Q: The target is a DNA-binding LytR/AlgR family response regulator from Flavobacteriaceae.

Target sequence: MKNLIIAFSGKNKIQYIQGLKDYLKIYVSHSPKPILTLMSFREINDKVSSQQFFRVHKSFIINASHIEAIQKSKIIIGKIRIPIGESYRADFLHRLGLK

Starting minibinder: KKKKKKSRRRRLLEALFDAMDEYMMIPGDLDEALDEVIDLFFAGDDDDLDKLEKKLKEFQKKIREAKAAQ

Here is the predicted structure of the unmutated complex.
Amino acid sequence: MKNLIIAFSGKNKIQYIQGLKDYLKIYVSHSPKPILTLMSFREINDKVSSQQFFRVHKSFIINASHIEAIQKSKIIIGKIRIPIGESYRADFLHRLGLK
Amino acid sequence: KKKKKKSRRRRLLEALFDAMDEYMMIPGDLDEALDEVIDLFFAGDDDDLDKLEKKLKEFQKKIREAKAAQ
């Protein structure tokens, strides 16, 4: 159905980003503490690759290199499940080449 | 100038981030509850922190109930 196996990610340390208005919480590999910073999604998009980082929800940007699976409309990174917002779904799947 | 007003708002923001972290580890159908609290936080007037806190506590309760059912 919609369960997809994604190859192992590259070496970029940022796994995913949570955001609420102008505050971001950035999760990086091998770090127990995320980085909390005053920055908008627009500002972080200017600093990361659009080929690697995809906005998938009003409050989430993910690093495609860290996607382990997509199951039941959730993006799996390690032990976490990130939702895909309805208005972001088509663009996300298109950019992954999954149409 | 933002720090004094943001103290309560910042605490609610950090609590919501923490609840989102827990939500992402729970298998289950809490996506609607998440979207409701996020939409309220995005649309909310800074003067209505009581409403935001009430909605956040409702979301946190749903997380606790979902964890207990596992």

A: Every structure and every change in binding discussed here is a computed prediction, not a measurement.

Q: Do the binder replacements L16R and F17I together make the association less stable?

A: Yes, it is predicted to be far less stable. In the binder's first helix, Leu16 rests on target Leu20, while Phe17 lies across target Gln18, Gly19, Leu20, Tyr23, Lys25 and Leu36. The variant has no reliable placement. Adding a charge and removing a ring probably suit this largely nonpolar contact poorly, though their effects can't be separated. The starting design remains the current lead.

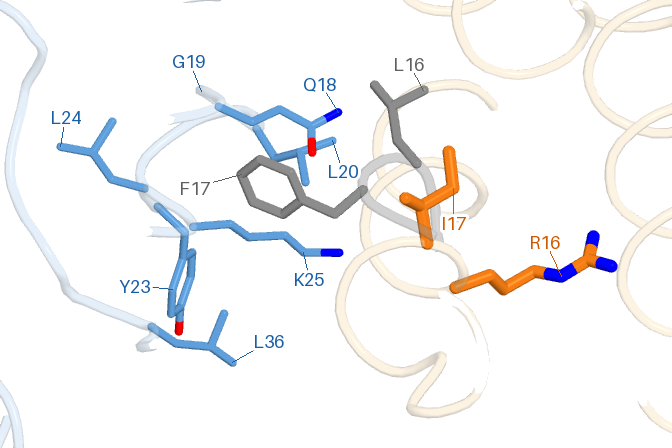
L16R and F17I near target Gln18, Leu20, Tyr23 and Lys25, with old side chains gray, new ones orange and target residues blue. Only one of the repeated predictions is pictured each time, with dashes for its possible hydrogen bonds; the discussion ignores those that don't recur across predictions.

Q: Is F41Y a good idea or a bad idea for binding?

A: A bad idea; predicted binding drops sharply. Phe41, in the binder's second helix, leans on target Leu20, whereas tyrosine finds no lasting contact. Binder Glu14 and Phe17 also leave target Leu36, and binder Asp18 loses its salt bridge to target Lys25. In this design, the added hydroxyl may shift how the binder sits.

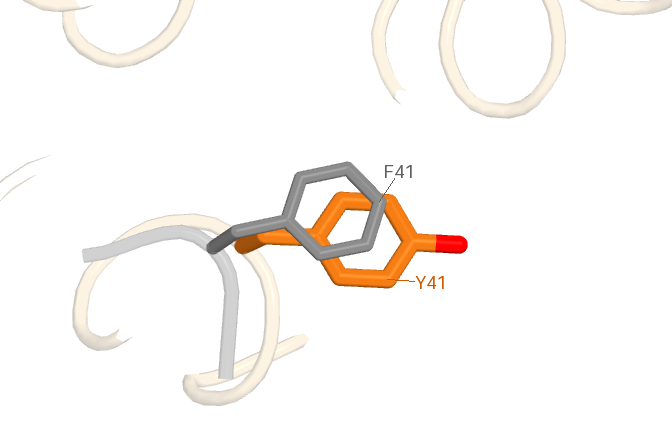
F41Y, with the old binder superimposed on the new pose and no target residue near enough to draw.

Q: Would you classify binding after L34S as increased, decreased or unchanged?

A: Greatly decreased, by prediction. Leu34 in the second helix only grazes target Phe60 and Pro83, yet the serine variant can't be placed with confidence. Such light contact hardly explains the loss; perhaps leucine supports the binder's own fold in a way that small, polar serine cannot.

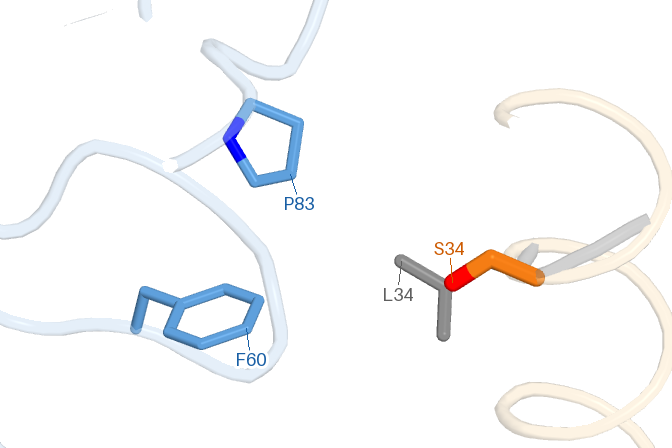
L34S overlaid on the earlier pose, beside target Phe60 and Pro83.

Q: What does D18S do to binding?

A: It is expected to weaken binding severely. Asp18 in the first helix forms a salt bridge with target Lys25, which neutral serine cannot do. That may contribute, but the variant's position is too uncertain to read new contacts from.

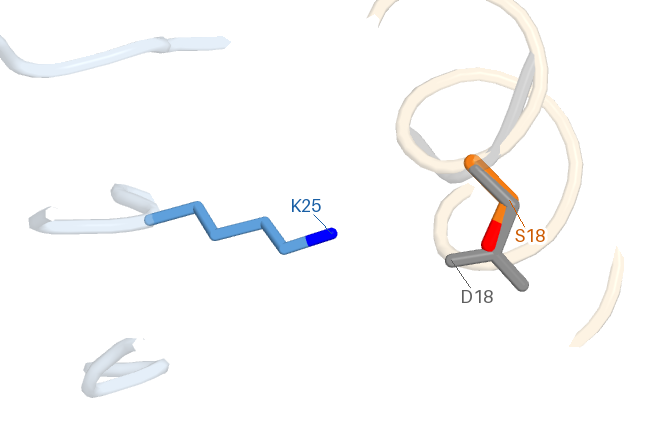
D18S overlaid on the earlier pose, beside target Lys25.

Q: Is the variant with M25I and I38V a stronger binder than the current lead, or a weaker one?

A: A much weaker one, as modelled. Binder Met25 has a backbone hydrogen bond with target Arg81, and Ile38 in the second helix sits against target Leu20 and Lys58. No dependable arrangement emerges for the variant. The shorter valine might leave a gap, but either replacement could be responsible.

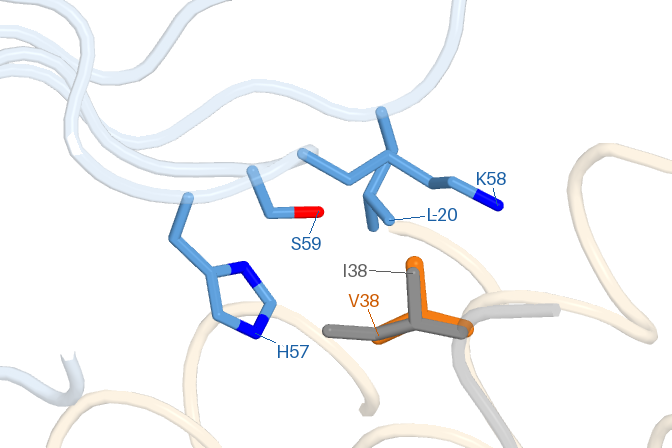
I38V overlaid on the earlier pose, near target Leu20, His57, Lys58 and Ser59.

Q: Does F17N make the association less stable?

A: Yes, computed stability falls steeply, and the binder has no well-defined position. Here Phe17 changes alone. Small, polar asparagine probably can't substitute for a ring that covers the target's strand from Gln18 to Leu20 and reaches Tyr23 and Lys25.

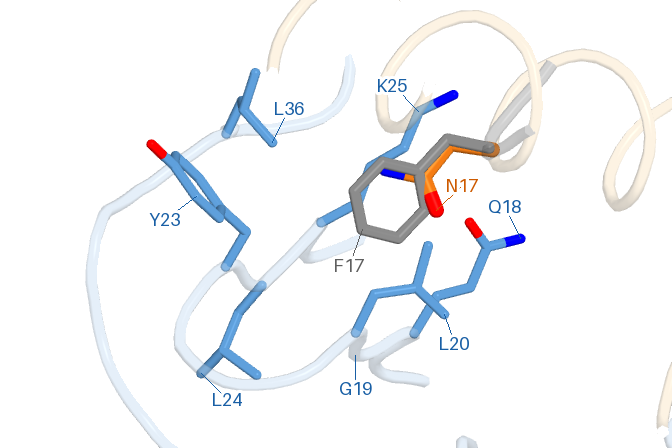
F17N overlaid on the earlier pose, near target Gln18, Leu20, Tyr23 and Lys25.

Q: How about D18N, good idea or bad?

A: Bad; predicted affinity falls a long way. Asparagine keeps aspartate's shape without its charge, and the salt bridge to target Lys25 fades to a faint touch. Binder Glu14 and Phe17 also lose target Leu36. Taken with D18S, this suggests the starting design benefits from a negative charge here.

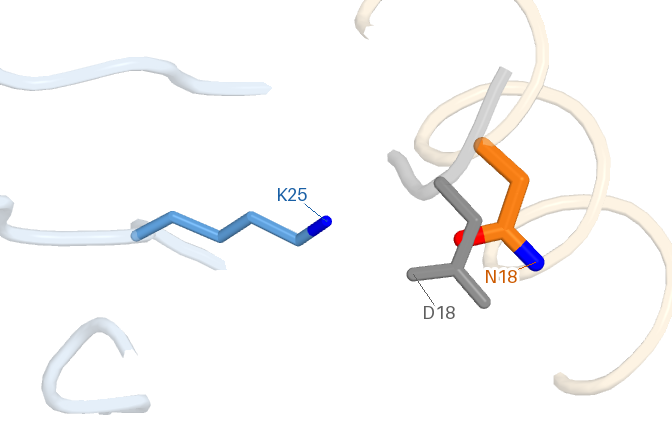
D18N beside target Lys25.

Q: Is binding increased, decreased or unchanged with E14F?

A: Increased, according to the prediction, so this variant becomes the current lead. Glu14 in the first helix touches only target Leu36, while phenylalanine reaches target Tyr23 too. A ring plausibly suits these aliphatic and aromatic neighbours better than a carboxylate does. Binder Met20 also gains target Leu20. The improvement comes although binder Phe17 loses target Leu36, Met25 its hydrogen bond and Asp18 its salt bridge, so that bridge seems dispensable in this setting.

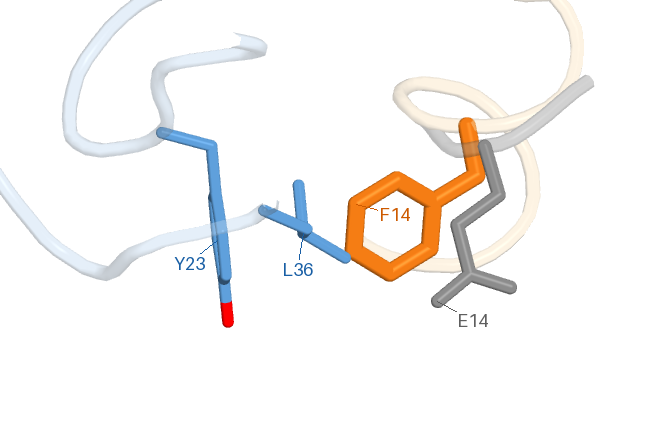
E14F beside target Tyr23 and Leu36.

Q: What do L16W and F17T together do to binding?

A: They weaken predicted binding greatly. Tryptophan keeps leucine's contact with target Leu20. Threonine touches target Leu20 and hydrogen-bonds to Lys25, but gives up Gln18, Gly19 and Tyr23, and binder Asp21 loses its hydrogen bond to target Gln18. Blaming the missing ring fits the other variants at position 17, though tryptophan may contribute.

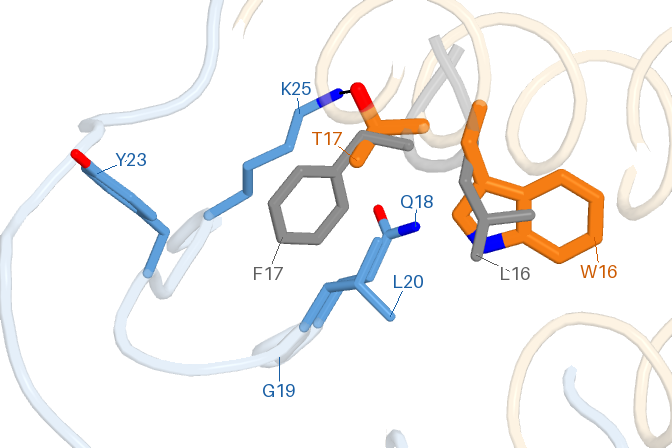
L16W and F17T near target Gln18, Gly19, Leu20, Tyr23 and Lys25.

Q: Does M25I alone give a stronger binder or a weaker one?

A: Neither; it is predicted to bind about equally, and isn't kept. Both side chains merely brush target Lys79, Ile80 and Arg81. That casts suspicion on I38V in the earlier pair, although the current lead has changed since then.

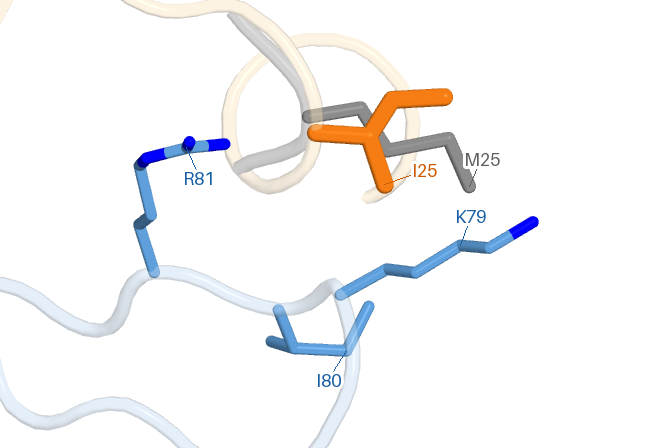
M25I near target Lys79, Ile80 and Arg81.

Q: Do F41Y and F42E together destabilize the association?

A: No, modelled stability is about the same, and the current lead stays. Binder Phe41 now only skims target Lys21, and tyrosine settles against target Leu20. Binder position 42 trades packing on target Leu20 and Lys58 for packing and backbone hydrogen bonds with target Lys21. The earlier cost of F41Y apparently depends on the surrounding sequence.

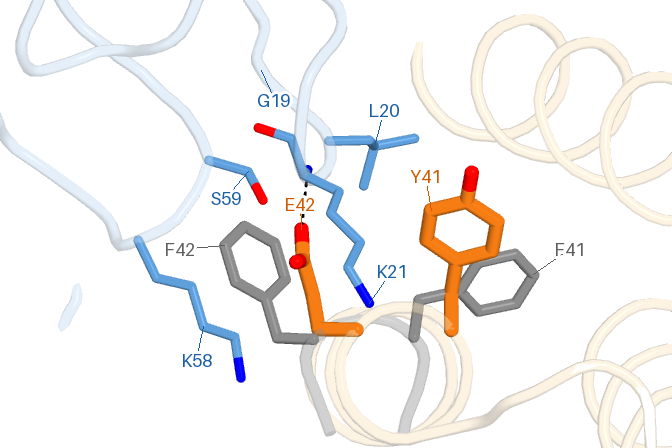
F41Y and F42E near target Leu20, Lys21 and Lys58.

Q: Is F14Y a good or bad idea?

A: Neither, really. Predicted binding holds steady, and Phe14 stays. Tyrosine lies against the same target Tyr23 and Leu36, which suggests the ring is what counts. The salt bridge from binder Asp18 to target Lys25 returns without evident benefit.

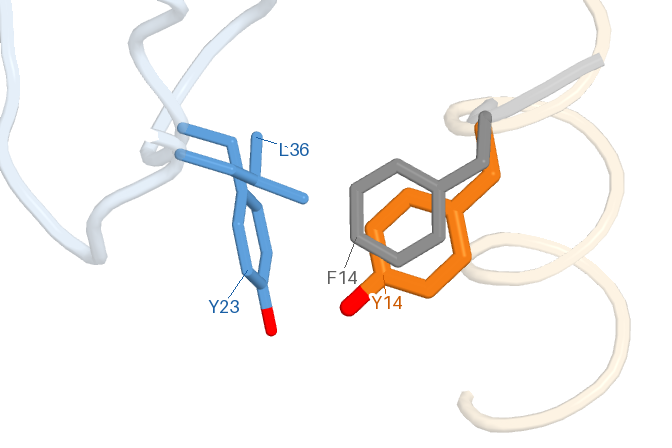
F14Y beside target Tyr23 and Leu36.

Q: How would you classify binding after M20L?

A: Essentially unchanged in the prediction, so methionine stays. Met20 in the first helix contacts target Gln18, Leu20 and Phe60. Leucine keeps the first two, while binder Leu34 gains target Pro83. A similar nonpolar side chain seems sufficient.

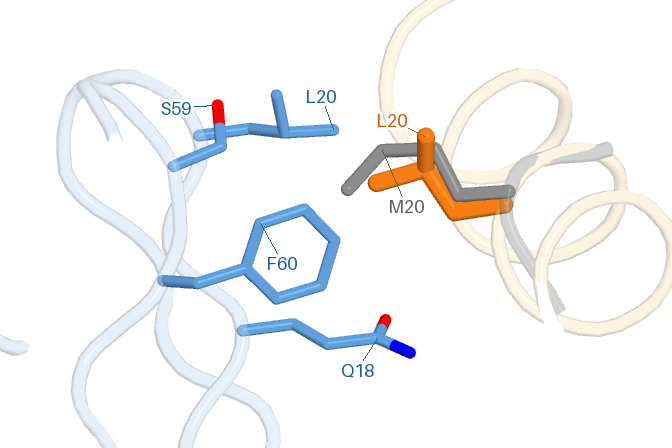
M20L near target Gln18, Leu20, Ser59 and Phe60.

Q: What do K1S and F42E together do to binding?

A: They strengthen predicted binding, and both enter the current lead. Binder position 1, in a loop, has no persistent target contact before or after. Phe42 lies on target Leu20 and Lys58, whereas glutamate lies on Leu20 and Lys21 and hydrogen-bonds to the Lys21 backbone. Binder Asp35 also gains contact with target Lys58. An acid plausibly suits this lysine-bearing edge, but F42E never appears alone, and it brings no gain alongside F41Y, so the credit stays with the pair.

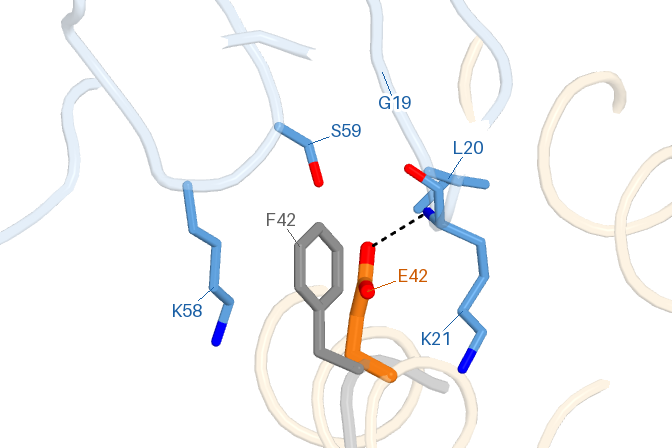
F42E near target Leu20, Lys21 and Lys58.

Q: Does E32K make the complex less stable?

A: No, its computed stability is much the same, and Glu32 stays. Neither side chain at this second-helix position engages the target consistently, which probably explains why reversing the charge matters little.

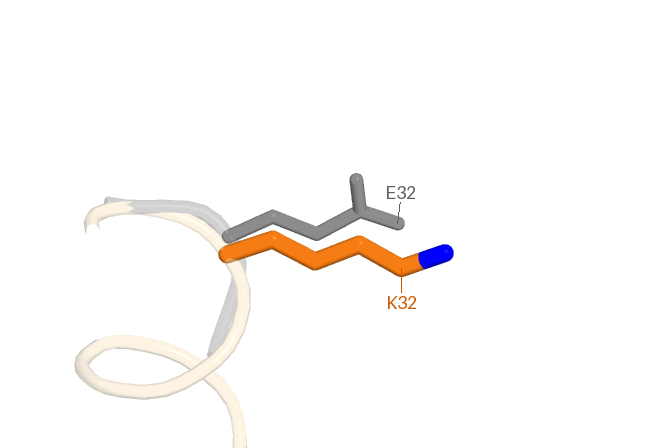
E32K, with no target residue close enough to show.

Q: And M24A, good idea or bad?

A: Neither; expected affinity holds, and the current lead stands. Binder Met24 nestles among target Tyr16, Phe60, Ile80, Arg81 and Ile82. Alanine loses that packing but keeps the backbone-to-backbone hydrogen bond with Arg81. The side chain may matter less than it appears to, or regained contacts may compensate: binder Asp18 with target Lys25, and binder Tyr23 with target Pro83.

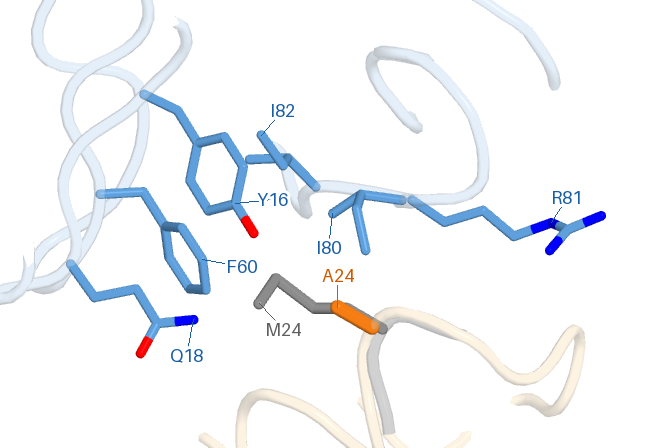
M24A near target Tyr16, Phe60, Ile80, Arg81 and Ile82.

Q: Does L13I leave binding increased, decreased or unchanged?

A: About unchanged, as modelled, so Leu13 stays. Both isomers reach from the first helix to target Leu20, Lys21 and Tyr23, suggesting this spot accepts either branching pattern.

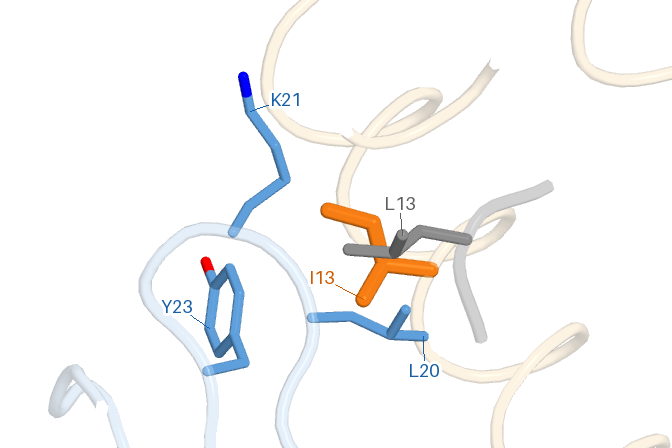
L13I near target Leu20, Lys21 and Tyr23.

Q: What does F41L do to binding?

A: Nothing notable is predicted, and it isn't carried forward. Phenylalanine only skirts target Lys21, while leucine sits against target Leu20 and Lys21. The closer contact brings no clear advantage.

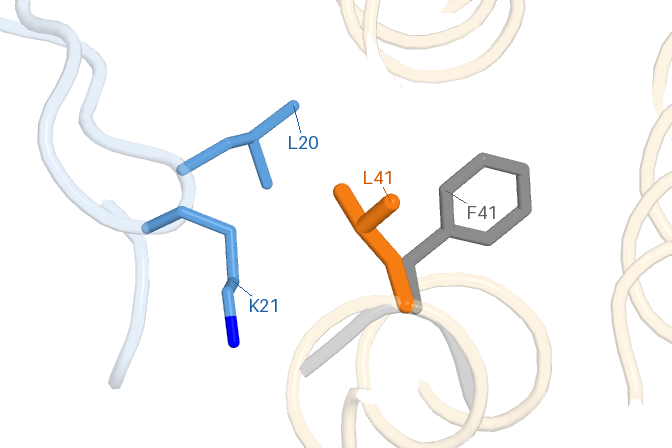
F41L beside target Leu20 and Lys21.

Q: Which design is best overall?

A: The one carrying K1S, E14F and F42E, which is predicted to bind far better than the start, with a confidently modelled interface.

Its sequence: SKKKKKSRRRRLLFALFDAMDEYMMIPGDLDEALDEVIDLFEAGDDDDLDKLEKKLKEFQKKIREAKAAQ

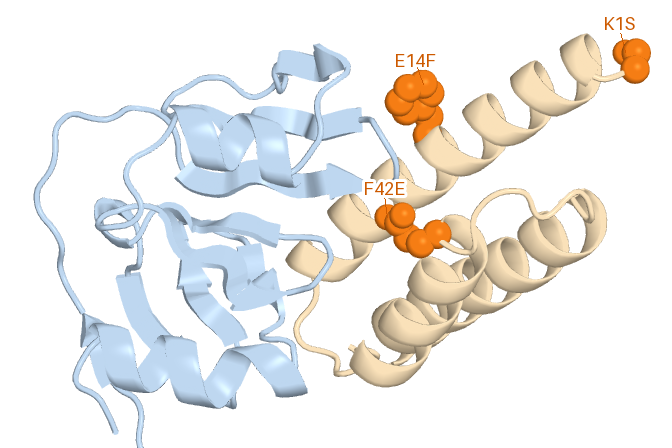
The final complex, with the target pale blue, the binder pale orange and the side chains from K1S, E14F and F42E as orange spheres.

Q: What does this target want from a binder?

A: The predictions favor a nonpolar helix face over target Leu20, Tyr23 and their neighbours. On the binder, that means phenylalanine at 17, an aromatic ring at 14, and hydrophobic side chains at 13, 16, 20 and 38.

Around that patch, they favor acids facing the target's lysines. Binder Asp21, Asp31 and Asp39 pair with target Lys25, Lys74 and Lys58 respectively, while binder Asp35 hydrogen-bonds to target His57 and binder Tyr23 to target Lys74, though no variant tests these positions. Binder Glu42, beside target Lys21, is favored together with Ser1.

Binder positions 24, 25 and 32 tolerate the single replacements tried, and tolerance at 41 seems to depend on context. The predictions argue against losing the ring at 17, putting serine in place of Leu34 and, at least in the starting design, removing the charge at 18.